Client: The target is a bacterial glutathione peroxidase.

Its sequence is: MTTLSDFTLPLLDGTPQSLAAYEGKLVLIVNTASKCGLTPQYEGLEALWRTYRDKGLVVLGFPCNQFMGQEPGSAEEIAEFCSITYDVSFPLFAKIDVNGADQSPLYAWLKASAPGILGTEAIKWNFTKFLIGRDGTVLERFGPEVLPADIAGPIEKAL

The starting minibinder is: SKERGELIELYILIDFYLKIDAKPEYFRSDAMNFVDKAHELGVITKEQAEEIKRNYENMSLEEIRKLLEKIKERAKELIKQL

Folding the sequences together gives this model.
């Protein structure tokens, strides 16, 4: 059975990161963008990370340019923006595709494991979230309309 | 159906955007994502989508909000038919 531990992706700095490093942790995966009306959700994501990191949560950000071209910057530009504007301290990964022929295998797995409404698997917008259980299986998908603060309940239940 | 699911998700996301304080400098461009999806799903015509995309940078935030309300209501009508 495929789990989160089966994937390796580059961090924003290019360093390969096996997701097996997060074995035993509750993992929140989010596709992100710097130039979106929803970009302020970074603030809530950081708050979740800081509140729950000592209880076994990790938040993983995956920059994505597929929605209106709202993540056009280089890795360095993205890192600088996130650090300076939102004080992001959770891991950020290299920019990926989440839909289409060149989508990340991670996102193909996430979408198949927790499809949207009536089987609409495609990621619909920036700031879609997936909650991964401590055993590395996908527990739940949250659309962009579910604010980070509203995921605290599901996080507490899964901790 | 998958088509019905797509319309529901469009409706939900537009309704959310109309209720929050999305970052104003990106609100018009964000809204064009919904215009594109609305055209794809048959909520508006190609001609309507093209006209909107030609003019959106000159539309006020209130005009964009009224546009999104209309798209939301049309999507709701189509959902009822499916």
């Amino acid at each position: 059975m495929t789990t989160l531990s089966d994937f390796t992706l580059p961090l924003l700095d290019g360093t390969p990161q096996s997701l097996a490093a997060y074995e035993g942790k509750l993992v929140l995966i989010v596709n992100t963008a710097s130039k979106c009306g929803l970009t302020p959700q970074y603030e809530g994501l950081e708050a979740l990370w800081r509140t729950y990191r000592d209880k076994g949560l990790v938040v993983l950000g995956f920059p994505c340019n597929q929605f209106m071209g709202q993540e056009p910057g280089s890795a360095e530009e993205i890192a600088e923006f996130c650090s300076i504007t939102y004080d992001v301290s959770f891991p950020l990964f290299a920019k990926i595709d989440v839909n289409g022929a060149d989508q990340s295998p991670l996102y193909a797995w996430l979408k198949a494991s927790a499809p949207g409404i009536l089987g609409t698997e495609a990621i619909k917008w920036n700031f879609t979230k997936f909650l991964i259980g401590r055993d590395g299986t996908v527990l739940e998908r949250f659309g962009p309309e579910v604010l980070p603060a509203d995921i605290a309940g599901p996080i507490e239940k899964a901790l | 159906s998958k088509e019905r699911g797509e319309l529901i998700e469009l409706y939900i996301l537009i309704d959310f955007y109309l209720k929050i304080d999305a970052k104003p400098e990106y609100f018009r461009s964000d809204a064009m994502n919904f215009v594109d999806k609305a055209h794809e799903l048959g909520v508006i015509t190609k001609e309507q989508a093209e006209e909107i995309k030609r003019n959106y940078e000159n539309m006020s935030l209130e005009e964009i909000r009224k546009l999104l309300e209309k798209i939301k209501e049309r999507a709701k009508e189509l959902i009822k038919q499916l």

Consultant: All structures and binding effects discussed here are computed predictions, not measurements.

Client: Does the binder's E6R/D36E variant show enhanced affinity over the starting design?

Consultant: No, predicted affinity is greatly diminished. Binder Glu6, in helix 1, rests against target Thr120, and binder Asp36, in helix 2, grazes target Met68. Neither replacement holds a lasting contact. Reversing the charge at position 6 may be costly, but this step cannot separate the two mutations.

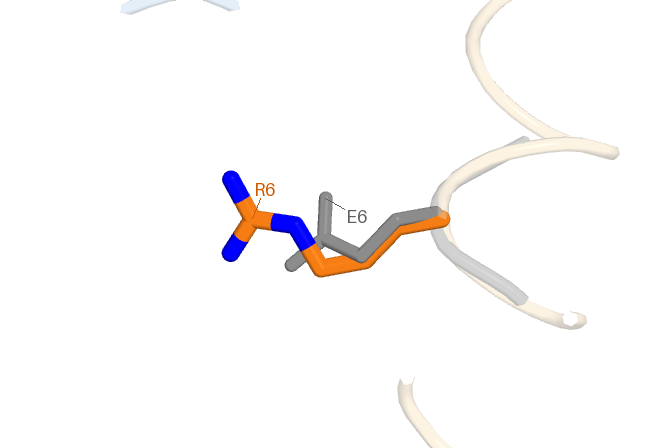
E6R, with the old binder overlaid on the new pose; close-ups show old side chains in gray, new ones in orange and target residues in blue, though none is near enough here. Here and below, any dashes link polar atoms that lie close in one sampled model; the text follows the consensus of the predictions, so the two can differ.

Client: Say whether I12S hurts or helps binding.

Consultant: It hurts badly in the prediction. Ile12, in the binder's first helix, lies against target Glu145, and with serine the binder has no reliable placement. The small polar group probably cannot cover the surface that isoleucine does.

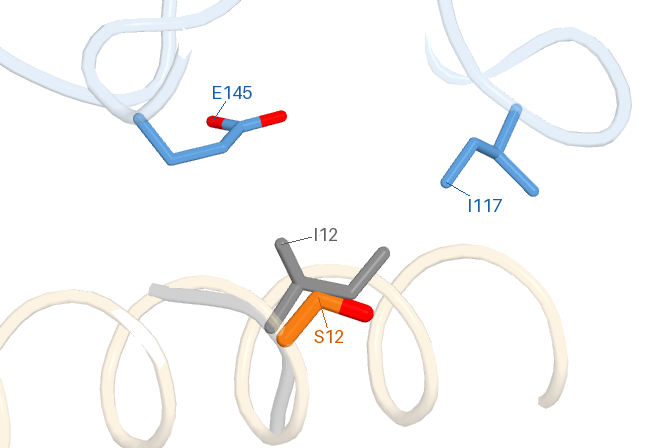
I12S, overlaid on the earlier pose, with target Ile117 and Glu145.

Client: If you tried I8W/E9M, what outcome would you anticipate?

Consultant: A steep decline in predicted binding. Both residues sit in binder helix 1 and touch target Ile117. Binder Glu9 also forms a hydrogen bond to target Thr120 and a salt bridge with target Lys124. The variant has no clear binding mode. Methionine cannot replace those polar links, and tryptophan may be too bulky, so either could contribute.

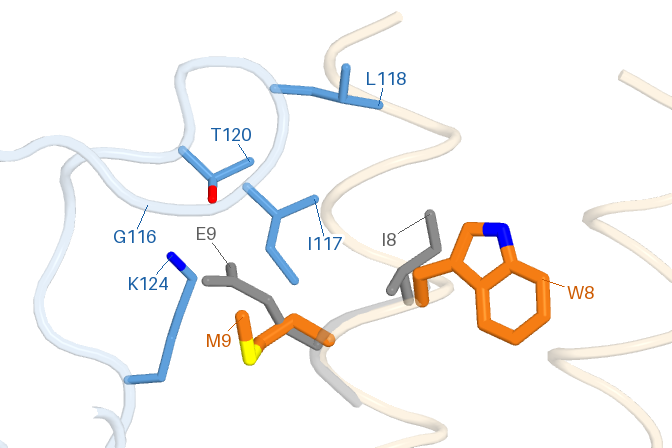
I8W/E9M, overlaid on the earlier pose, with target Ile117, Thr120 and Lys124.

Client: Does the Y17E variant bind less well than the starting design?

Consultant: Yes, it is predicted to bind far less well. Tyr17, in binder helix 1, leans on target Trp125, and the model cannot place the variant with certainty. Trading an aromatic ring for a charge plausibly removes packing that this design depends on.

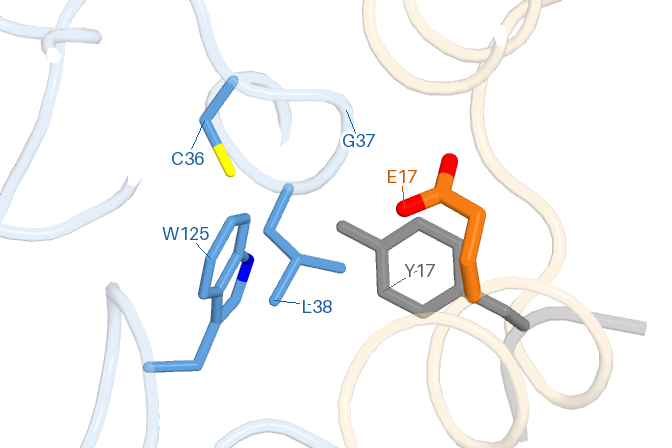
Y17E with target Cys36, Gly37, Leu38 and Trp125.

Client: Does D30N enhance affinity?

Consultant: No, computed affinity is sharply diminished. Asp30, in binder helix 2, hydrogen-bonds to the target's Gly37 backbone and Gln70 while touching its Trp125. Asparagine is nearly the same size, yet gives no dependable complex. That suggests the site needs the charged carboxylate, with both oxygens able to accept hydrogen bonds.

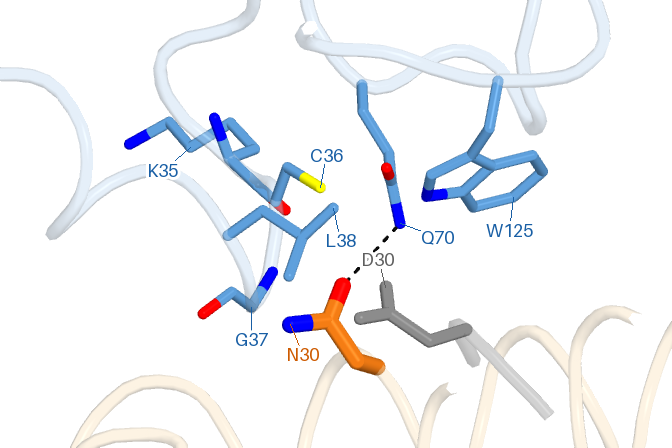
D30N with target Gly37, Gln70 and Trp125.

Client: Does D30A/N33Q hurt or help?

Consultant: It is predicted to hurt severely. Alanine cannot make the side-chain hydrogen bonds of binder Asp30, and glutamine lengthens binder Asn33, which meets target Trp125 from the next helical turn. No convincing arrangement emerges. Losing the carboxylate is a likely cause, given the previous step, though N33Q could add to it.

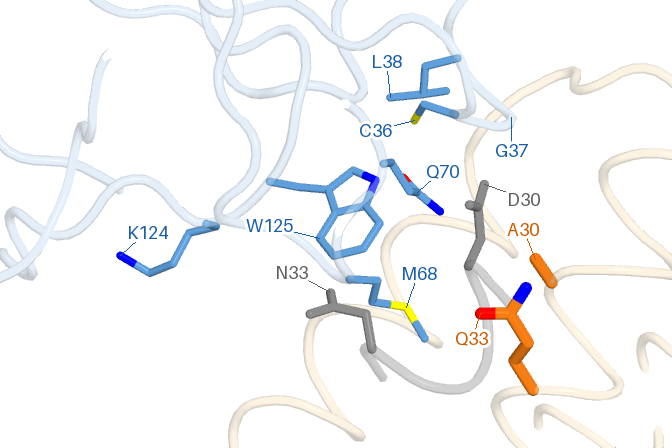
D30A/N33Q with target Gly37, Met68, Gln70 and Trp125.

Client: What would you anticipate from E6D?

Consultant: A large drop in expected binding. Aspartate keeps the charge of binder Glu6 but is one carbon shorter, and the binder's placement becomes uncertain. It may fall short of target Thr120 or suit the helix less well; the contacts do not settle the cause.

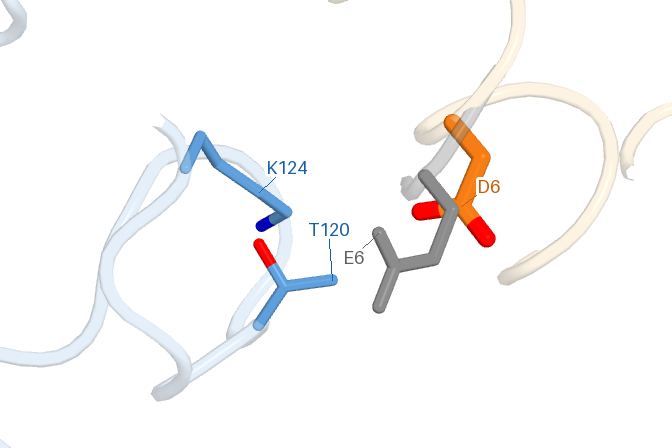
E6D with target Thr120 and Lys124.

Client: Does the K2M/E9M variant bind less well than the starting design?

Consultant: Yes, less well, by prediction. Binder Met9 still touches target Lys124, but loses the salt bridge, along with the hydrogen bond to target Thr120 and the contact with target Ile117. Binder Lys2 skims the target loop from Leu118 to Thr120, whereas its replacement skims only Thr120. Binder Glu6 also loses its hold on that threonine. The missing polar links at position 9 seem the likeliest cause, although that mutation is not isolated.

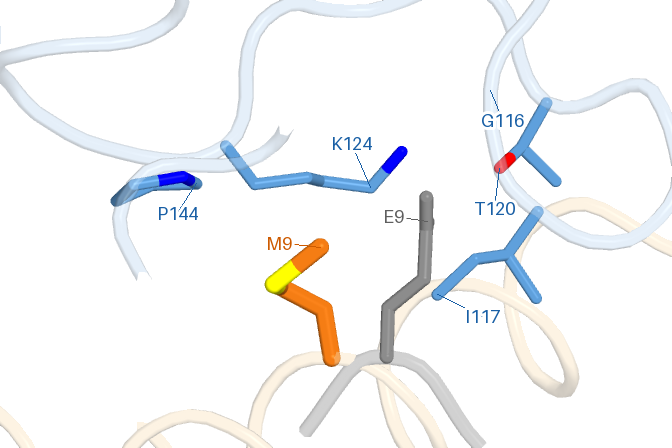
E9M with target Ile117, Thr120 and Lys124.

Client: Does G5Y/I12R show enhanced affinity?

Consultant: No, modelled affinity is much diminished. In binder helix 1, Tyr5 presses on target Ile117, which glycine only brushed, but Arg12 hardly reaches target Glu145, the partner of the old isoleucine. Binder Arg4 loses target Leu118, and binder Ile8 and Glu9 lose target Ile117, while binder Lys23 gains target Pro40. The larger side chains may shift the helix off its seat.

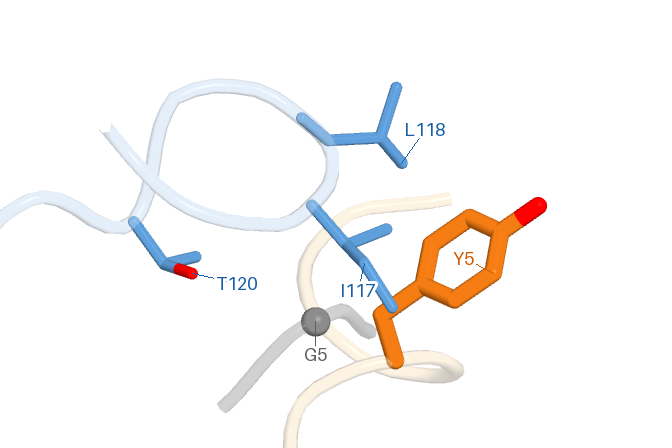
G5Y with target Ile117, Leu118 and Thr120.

Client: Say whether Y17P/S29W hurts or helps.

Consultant: It hurts predicted binding greatly. Proline removes the binder ring that meets target Trp125 and tends to disrupt helices. In binder helix 2, tryptophan replaces a small serine lying just within reach of target Met68 and Gln70. With no trustworthy structure for the variant, helix damage and crowding both remain possible.

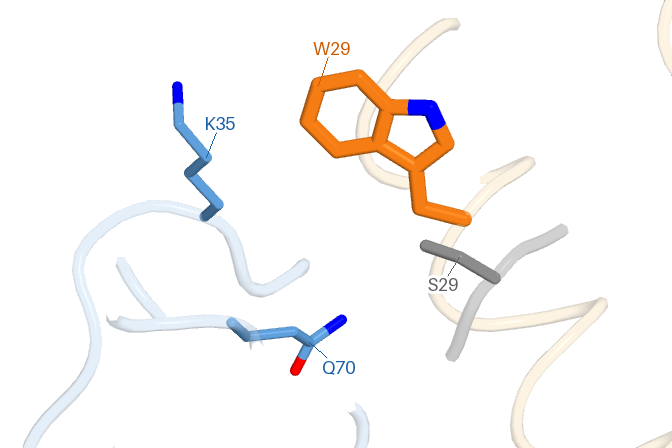
S29W with target Lys35 and Gln70.

Client: If you tried F16I/Y17M, what would you expect?

Consultant: A major decline in computed binding. Binder Phe16 spans target Leu38, Glu145 and Leu147, while its neighbor Tyr17 meets target Trp125. Both replacements are hydrophobic, yet the binder finds no definite position, suggesting that the breadth of one or both rings matters here.

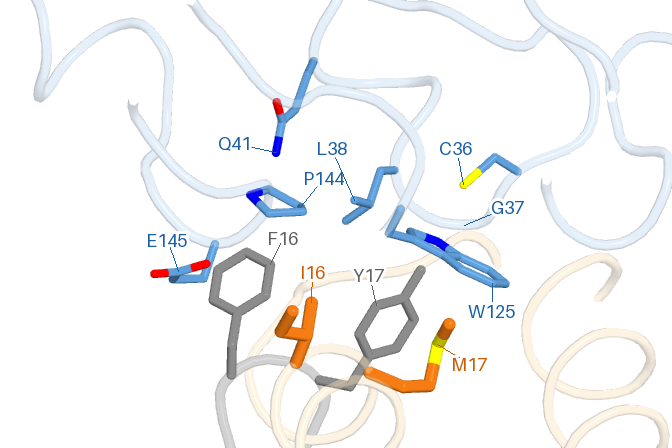
F16I/Y17M with target Leu38, Trp125 and Glu145.

Client: Does Y26K/N33L bind less well than the starting design?

Consultant: Yes, much less well in the model. In binder helix 2, Tyr26 covers target Lys35 and Cys36, and binder Asn33 touches target Trp125. The variant cannot be reliably positioned. A lysine could be repelled by target Lys35, and leucine removes a polar group, but their shares of the loss are unknown.

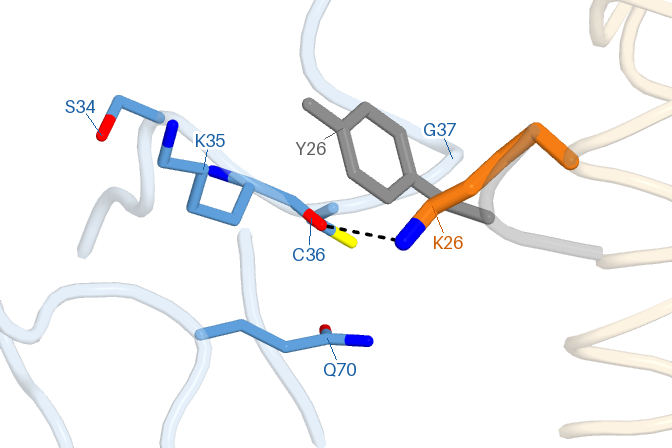
Y26K with target Lys35, Cys36 and Gln70.

Client: Is affinity enhanced with L13F?

Consultant: No, it is predicted to fall steeply, so the starting design is still the best design so far. Leu13, in binder helix 1, fits against target Trp125 and Pro144. Phenylalanine yields no credible complex, perhaps because its rigid ring is too large for that space.

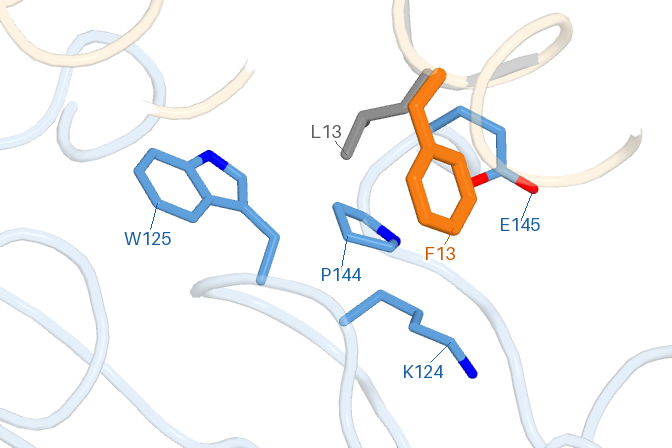
L13F, overlaid on the earlier pose, with target Trp125 and Pro144.

Client: Does N33H hurt or help?

Consultant: It helps greatly in the prediction and is carried forward. Where binder Asn33 touches only target Trp125, histidine keeps that contact, adds target Met68 and hydrogen-bonds to the backbone of target Lys124. Its ring offers both a flat packing face and polar nitrogens, which probably suits hydrophobic side chains next to exposed backbone.

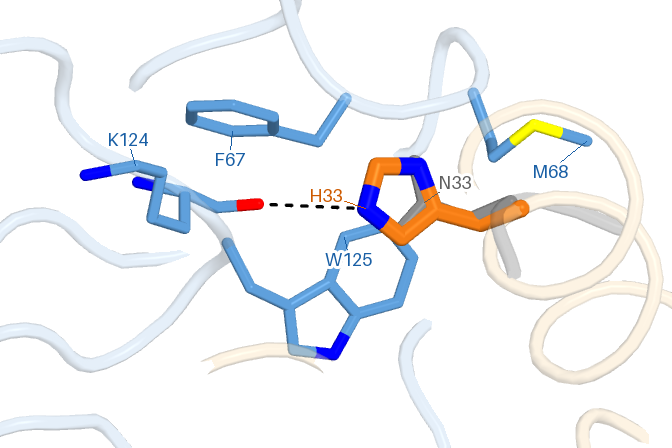
N33H with target Met68, Lys124 and Trp125.

Client: What would you anticipate from adding Y17E/D36L to that design?

Consultant: An improvement in predicted binding, and both mutations are kept. In the His33 design, binder Tyr17 lies against target Leu38 and hydrogen-bonds to target Trp125; glutamate merely grazes that leucine. Binder Leu36 lightly touches target Met68, where aspartate had no lasting contact. Elsewhere, binder Ser29 gains a hydrogen bond to target Gln70 and binder Met32 settles against target Met68, while binder Leu13 loses target Trp125.

Y17E alone is very damaging in the starting design, so context evidently matters. A firmer grip by helix 2 may make the tyrosine dispensable, but neither mutation can take the credit alone.

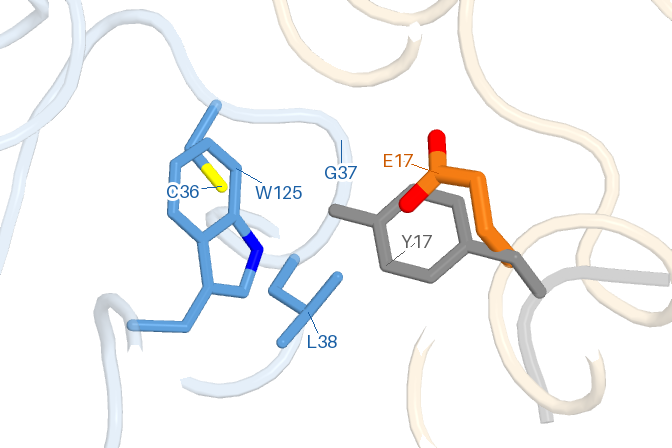
Y17E with target Gly37, Leu38 and Trp125.

Client: Does K2E/R65K bind less well than the best design so far?

Consultant: No, it is predicted to bind about as well, and is not adopted. Binder Lys2 now rests on target Gly119 and Thr120, and glutamate keeps the threonine contact. Position 65, in binder helix 4, has no persistent target contact as either arginine or lysine. Both positions seem peripheral.

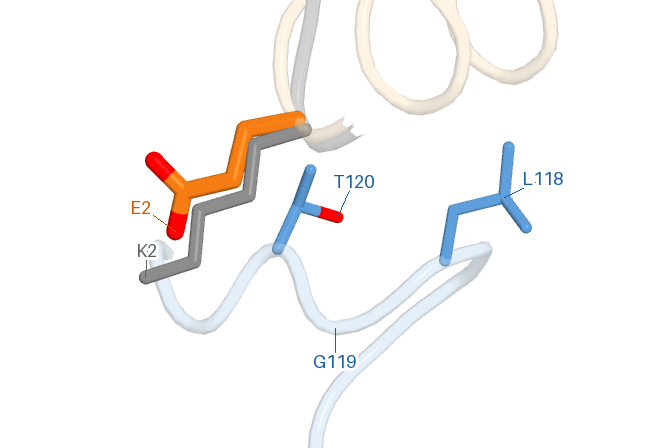
K2E with target Leu118, Gly119 and Thr120.

Client: Does E6I show enhanced affinity over the best design so far?

Consultant: No, computed affinity is comparable, so binder Glu6 stays. It touches target Thr120 and Lys124, while isoleucine retains only the threonine. Binder Lys2 also loses target Gly119, and binder His33 loses its backbone hydrogen bond. A negative charge at position 6 thus appears unnecessary in this design. Packing on the threonine may be enough, though the aspartate and arginine results come from a different background.

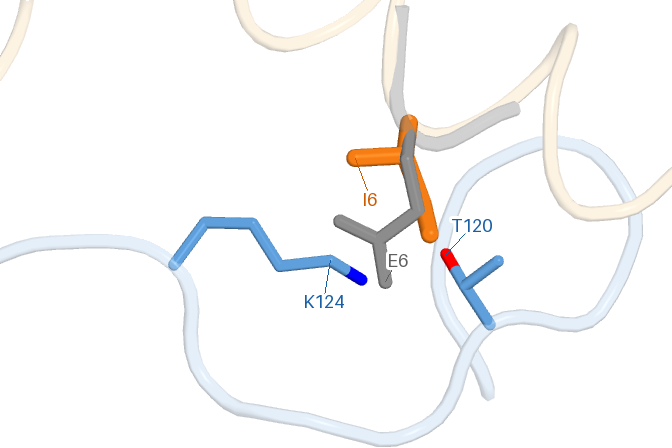
E6I with target Thr120 and Lys124.

Client: Say whether D30V/L36R hurts or helps.

Consultant: It hurts heavily in the prediction and is dropped. Valine cannot reproduce the hydrogen bonds from binder Asp30 to target Gly37 and Gln70, and arginine puts a charge where binder Leu36 brushes target Met68. No well-defined complex results. This fits the other losses at position 30, although arginine may contribute.

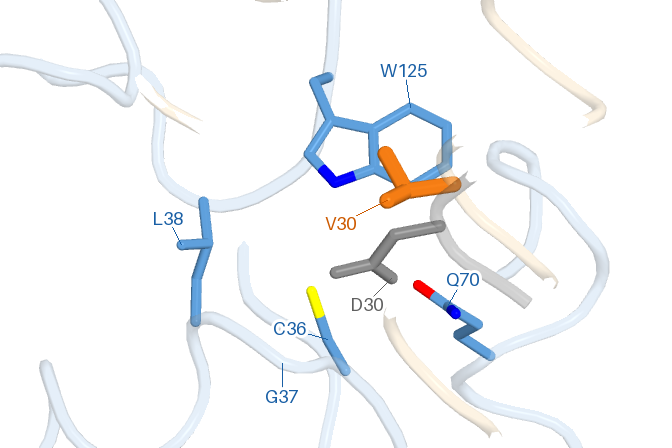
D30V with target Gly37, Gln70 and Trp125.

Client: Which design comes out best overall?

Consultant: The one carrying Y17E/N33H/D36L. It is predicted to bind far better than the start, with a confidently modelled interface.

Its sequence is: SKERGELIELYILIDFELKIDAKPEYFRSDAMHFVLKAHELGVITKEQAEEIKRNYENMSLEEIRKLLEKIKERAKELIKQL

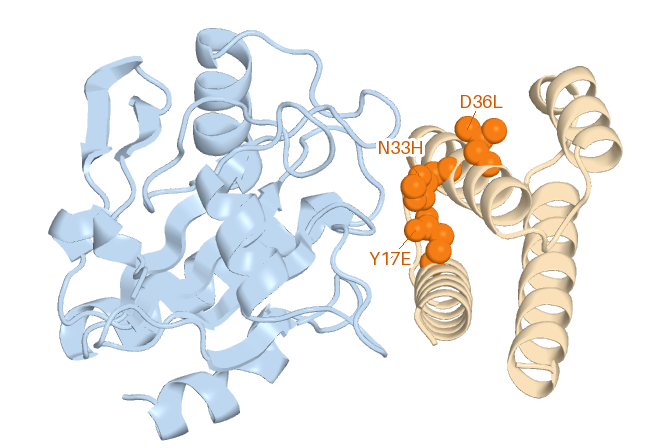
The whole final complex, with the target pale blue, the binder pale orange and the Y17E/N33H/D36L side chains as orange spheres.

Client: What does this target want from a binder?

Consultant: The predictions favor two helices lying across the target's loops around Trp125. On binder helix 2, they favor aspartate at 30, bonding to target Gly37 and Gln70, and histidine at 33, against target Met68 and Trp125. Binder Tyr26, Ser29, Met32 and Phe34 extend that surface, though their separate contributions are untested.

On binder helix 1, they favor aliphatic side chains at 12 and 13. Paired mutations also point, less firmly, to isoleucine at 8, an aromatic ring at 16 and glutamate at 9, facing target Thr120 and Lys124. Binder Glu17 is favored only in company with His33 and Leu36, and in that setting positions 2, 6 and 65 tolerate the substitutions tried.

The predictions argue against replacing binder Asp30, even with asparagine, shrinking Ile12 to serine or enlarging Leu13 to phenylalanine. They also suggest caution with bulky rings at 5, 8 and 29, and with proline inside an interface helix.